A tryptophan on one of the target's strands is the landmark of this site, with an arginine and a methionine nearby and a pair of phenylalanines further along. The target is nuclear transport factor 2 from Schizosaccharomyces, and the binder is a helical minibinder of 65 residues. Every structure and binding outcome here is a computed prediction, not a measurement.

Target sequence: MEFATQSAQNFVHRYYVCLENGRDKLPEFYRPSSLISWNGRPMQSADLLSMITSFPPTKTKVEDYDCQNVMGSVANLLLMVSGSIRFADKKAHIFSDNLVLQQDESGQYFIASQNFRIMNE

Starting binder: DMEEIIAFAKEALKDPSLSREAAAILFGAKILAELMIEGGDPEDVRYYREKAPILEKLEKEVEAQ

Folding the sequences together gives this model.
């Protein structure tokens, strides 16, 4: 799927850069209905933003990602990202980020569902 | 000590009087402490505290109950 792959690439480029250097723009990726879990804790997007804003300088490196349409709908993408994350330039840790992206009325993708996990190794 | 921070956060997160914002920040601090156990230099631990002052504020608020 060329459109799905390009949409996934665009999202990955924008999202993890914002996580690193544009945390004030992170709310644009979420909706009040977004279902979020970070390391097993369910959160609302406002809670997640508070947590992320409290982190020291954060750097991510996306190693790979895969995407596919959910049930034949171009409006819904399953996006699976793996990479590494580091805080305050310390040891990098493996993360996985599994998302369902949905298009709003303007055609913009937002996070409908997210499961983010940082590995303790 | 990172293990003391983790134990404190784990117990404090059971308190239903915490605001959602405070709980989220405390959970993030717990994640960071867990990640630092393997290579935790005491001076590096002090560095994280300077960059995440909310943890100290939350400790004081919980202790002042």

The binder's second helix makes most of the contacts, running from R20 through F27, which lies against the target's W38, to L32 and L35. Each mutant is built on the running best, initially this starting design, and compared with it.

Carrying L32T, the binder is probably weaker than the running best. Its L32 rests against the target's F55, P56 and F87, whereas the threonine mutant cannot be placed reliably on the target. A shorter, more polar side chain likely covers this greasy patch poorly.

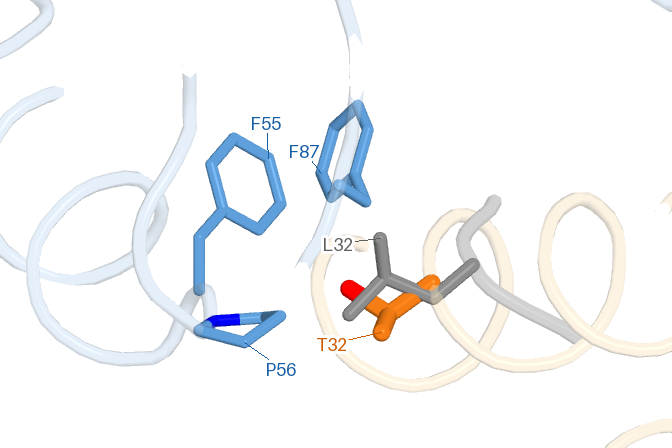
L32T by the target's F55, P56 and F87, with the old side chain gray, the new one orange and target residues blue. Only one of the repeated predictions is pictured each time, with dashes for its possible hydrogen bonds; a bond that most other predictions lack is treated as absent in the text.

With I25E in place, the binder is predicted to roughly match the running best. Both side chains lean on the target's S54, a small polar neighbor that seems indifferent to the swap. The isoleucine stays.

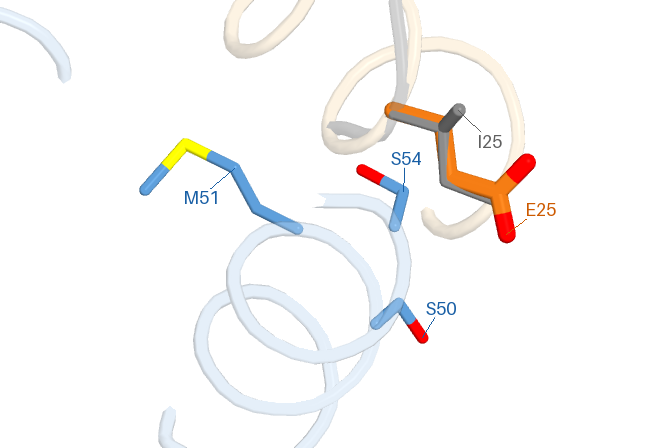
I25E beside the target's S50, M51 and S54.

The R20A mutant shows a predicted loss in affinity. The arginine touches the target's Q44 and forms a salt bridge with its D47. Alanine has neither the reach nor the charge for that, and the modelled complex becomes uncertain.

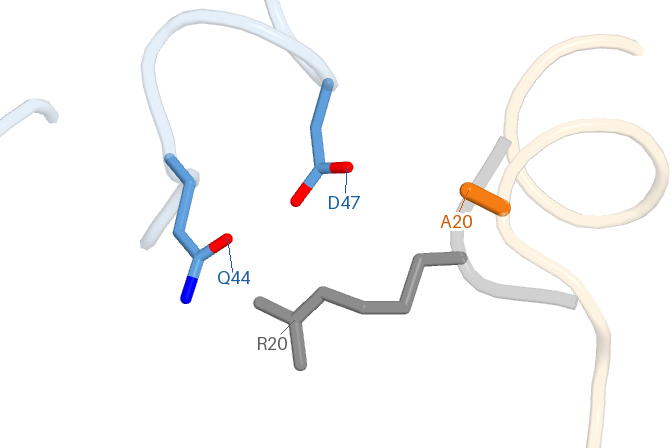
R20A, overlaid on the earlier pose, near the target's Q44 and D47.

In the M36N mutant, predicted binding is enhanced. Neither residue at this second-helix position holds a consistent contact with the target. Elsewhere, the binder's R20 settles against D47 and its Y47 leaves the target's A88, but these shifts offer no clear explanation. M36N joins the running best.

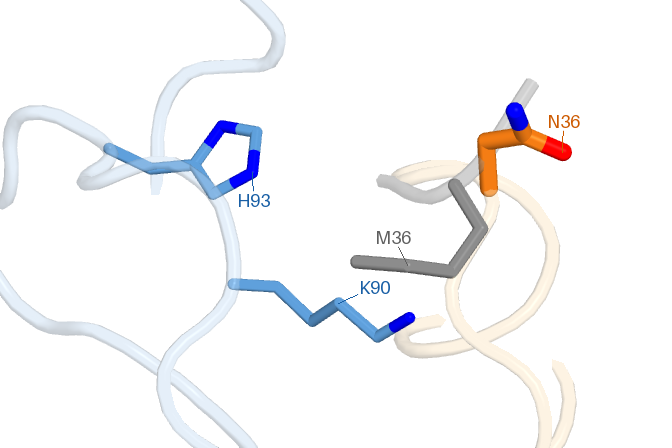
M36N near the target's K90 and H93.

With L13E, A24V, F27Y and L35I together, predicted binding weakens sharply. Beforehand, L13 on the first helix grazes the target's R41, A24 sits against D47, F27 covers N39, R41 and M43, and L35 meets F87, H93, I118 and N120. Afterwards there is no dependable pose. Extra bulk or branching could crowd the interface, but no one substitution can be blamed.

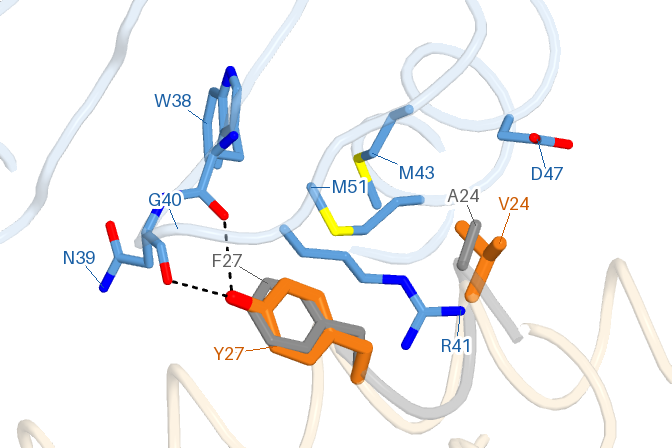
F27Y and A24V amid the target's W38, N39, R41, M43 and D47.

When you put R20Q, G28K, L32S and Y47L into the binder, expected affinity falls steeply. G28 only brushes the target's M51 and F55, and Y47, on the third helix, brushes S54. The mutant, which finds no convincing placement, also gives up the charge at 20 and the leucine at 32. Either loss could hurt, as could a long lysine in glycine's space.

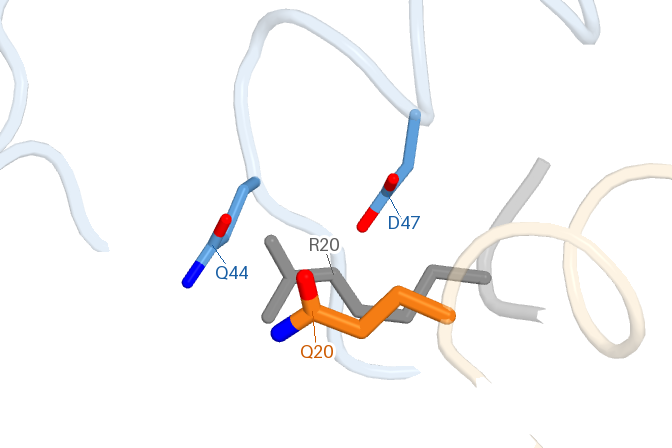
R20Q, overlaid on the earlier pose, near the target's Q44 and D47.

Carrying F27M, the binder is probably much weaker than the running best. The phenylalanine lies against the target's N39, R41 and M43, while methionine leaves the docking unresolved. Both are hydrophobic, so the flat, rigid ring may be what matters.

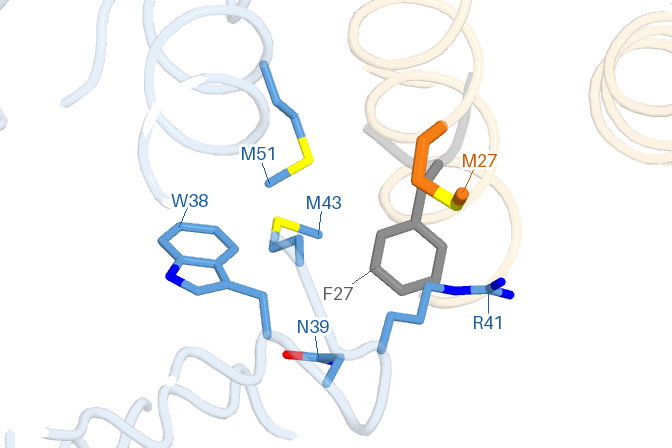
F27M among the target's W38, N39, R41, M43 and M51.

With R20S in place, the binder is predicted to badly underperform the running best. Here R20 hydrogen-bonds to the target's Q44 as well as pairing with D47, and the serine mutant has no trustworthy pose. As with alanine, a short, neutral side chain apparently cannot stand in.

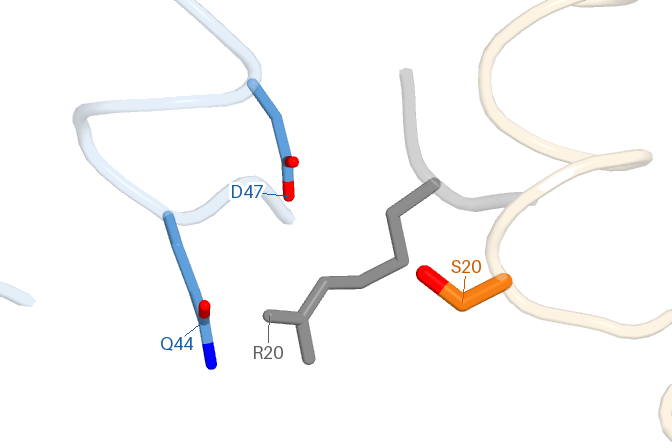
R20S, overlaid on the earlier pose, near the target's Q44 and D47.

The L32G mutant shows a large loss in computed affinity, and its position on the target is uncertain. Glycine offers the target's F55, P56 and F87 no side chain and tends to loosen helices. Together with the threonine result, this suggests the patch needs nonpolar bulk.

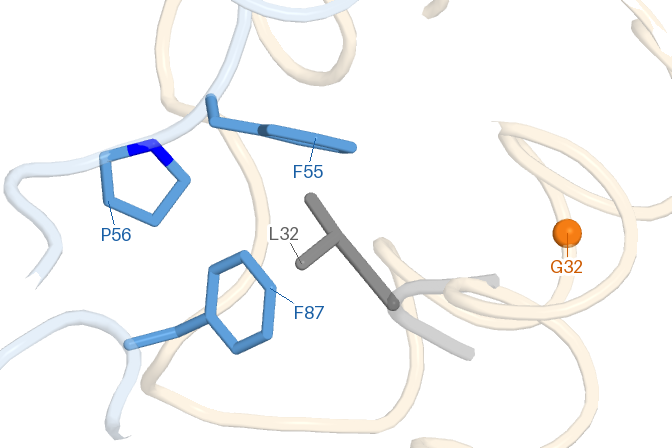
L32G, overlaid on the earlier pose, by the target's F55, P56 and F87.

In the F27H mutant, predicted binding is about preserved. Histidine keeps phenylalanine's contacts with the target's N39 and R41, drops M43, and hydrogen-bonds to the backbone of W38. Unlike methionine it retains a flat ring, and the new bond may offset the lost packing. The running best keeps F27.

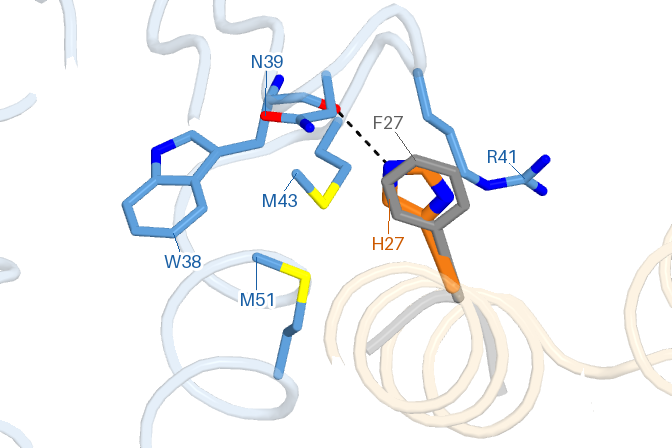
F27H among the target's W38, N39, R41, M43 and M51.

With L35S, modelled binding weakens greatly. The leucine nestles among the target's F87, H93, I118 and N120, and with serine no credible complex emerges. A small hydroxyl side chain presumably leaves this partly hydrophobic spot unfilled.

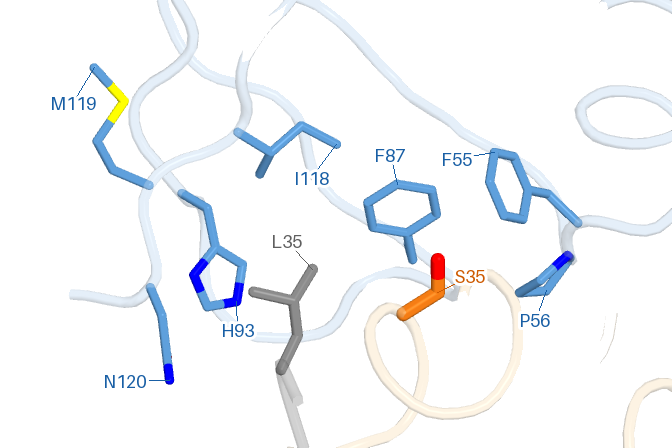
L35S, overlaid on the earlier pose, by the target's F87, H93, I118 and N120.

When you put I31H into the binder, predicted affinity rises. Isoleucine simply touches the target's N39, while histidine hydrogen-bonds to it. The binder also gains contacts from R20 to Q44 and from E21 to S50, plus a salt bridge from E59 to R41, so the benefit may be spread across the interface. I31H is carried forward.

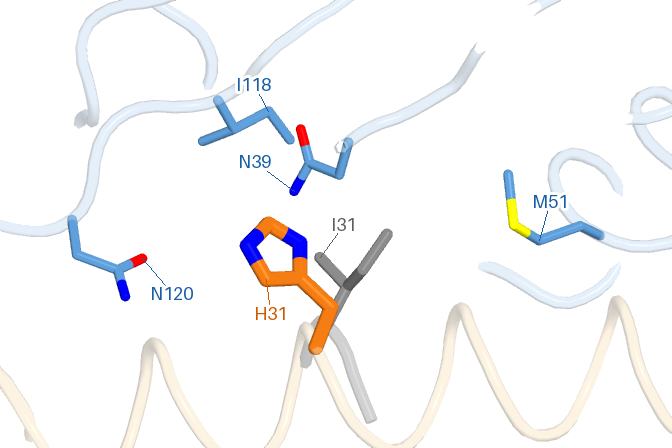
I31H near the target's N39, M51, I118 and N120.

Carrying F27H, E34K, N36M and G39D, the binder is probably much stronger than the running best. H27 keeps phenylalanine's contacts with the target's W38, R41 and M43 and hydrogen-bonds to the backbone of W38 and N39. K34 grazes N120, where glutamate had no lasting contact. M36 lies against F87 and K90, whereas asparagine only skimmed K90. D39 presses on K91, which glycine hardly reached, and hydrogen-bonds to H93.

Elsewhere, the binder's A24 gains M43, H31 gains W38 and D41 pairs with K90, while I25 loses S54, L32 loses F55 and H31 loses its bond to N39. An acid plausibly suits the target's lysine-bearing loop, but the credit cannot be divided, especially as F27H alone was neutral and N36M undoes an earlier gain. All four enter the running best.

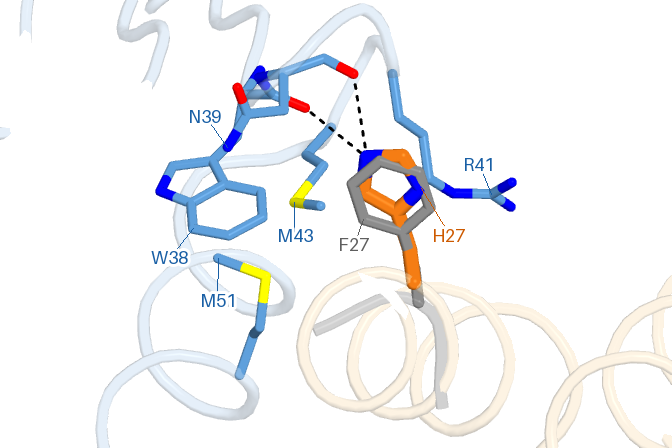
F27H, one of this mutant's substitutions, among the target's W38, N39, R41 and M43.

With A23L in place, the binder is expected to roughly match the running best. Leucine, like alanine, only skims the target's R41, so the added bulk seems to find little to do. It is not kept.

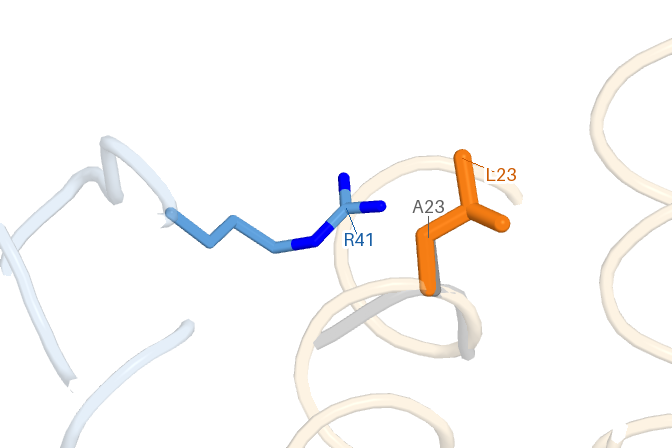
A23L beside the target's R41.

The A23Q mutant shows essentially no change in predicted affinity. Glutamine turns the glancing contact with the target's R41 into a hydrogen bond, and the binder's K34 gains a salt bridge to E121. Such bonds may do little more than replace those made with water. A23 remains.

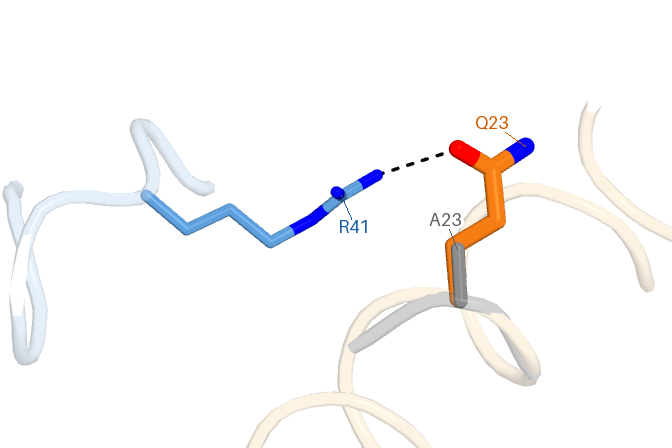
A23Q beside the target's R41.

In the mutant combining E21Q, A23L, A29I and L35Q, predicted binding is greatly diminished. Q21 keeps glutamate's hydrogen bond to the target's S50, and positions 23 and 29 still just brush R41 and F55, respectively. Q35 hydrogen-bonds to H93 but loses leucine's contacts with F87 and I118. That makes L35Q the likeliest cause, in line with L35S, though it is not tested alone.

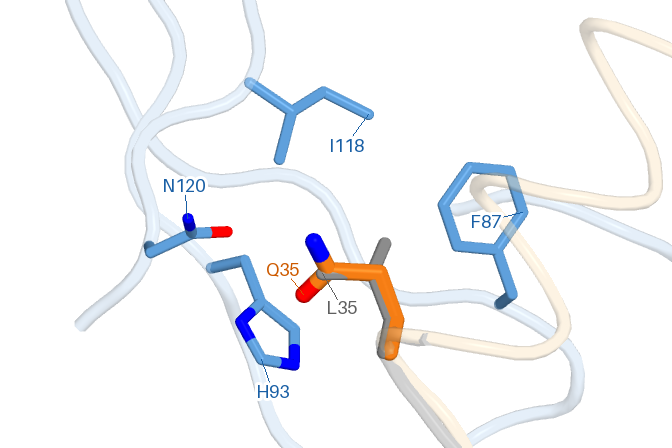
L35Q by the target's F87, H93, I118 and N120.

With H31I, predicted binding improves. Histidine at this point touches the target's W38 and N39 without its earlier hydrogen bond, and isoleucine keeps both neighbors while adding E121. The histidine may be worthwhile only when it can make that bond. This reversion is kept.

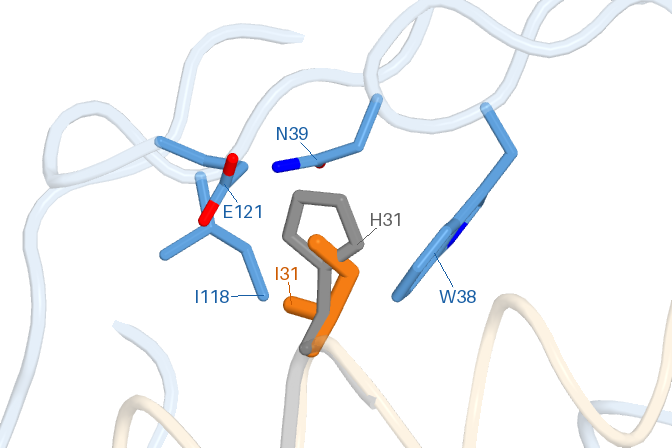
H31I near the target's W38, N39, I118 and E121.

That mutant is the overall best, with a confidently modelled interface and far better predicted binding than the start. Positions 31 and 36 have returned to their original residues, leaving F27H, E34K and G39D as the net changes.

Final binder: DMEEIIAFAKEALKDPSLSREAAAILHGAKILAKLMIEDGDPEDVRYYREKAPILEKLEKEVEAQ

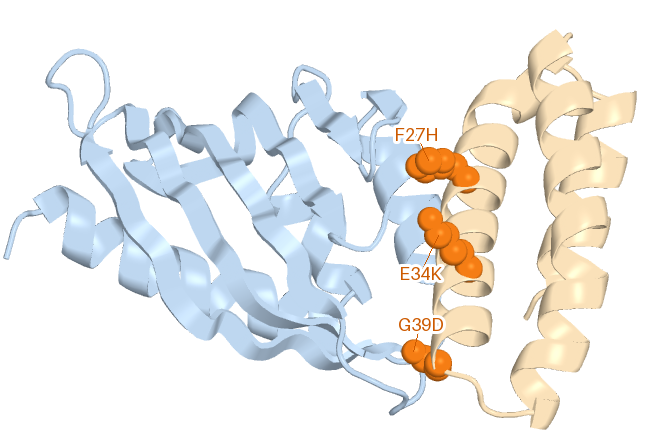
The final complex, with the target pale blue, the binder pale orange and side chains that differ from the start as orange spheres.

The predictions favor a helix anchored by arginine at binder position 20, facing the target's Q44 and D47, and by leucines at 32 and 35, covering P56, F87 and I118. At 27 they favor a flat ring, phenylalanine or a histidine that can bond to the backbone at W38 and N39. Positions 31 and 36 depend on context, with isoleucine and methionine in the best design, while 23 and 25 tolerate the swaps tried singly.

Around this core, the best model pairs charges: the binder's K34 with the target's E121, its D39, D41 and D44 with the K90 and K91 loop, and its E59 and E63 with R41, although none of these pairings is tested in isolation. The predictions argue against short, neutral residues at 20, methionine at 27, and small or polar side chains at 32 and 35.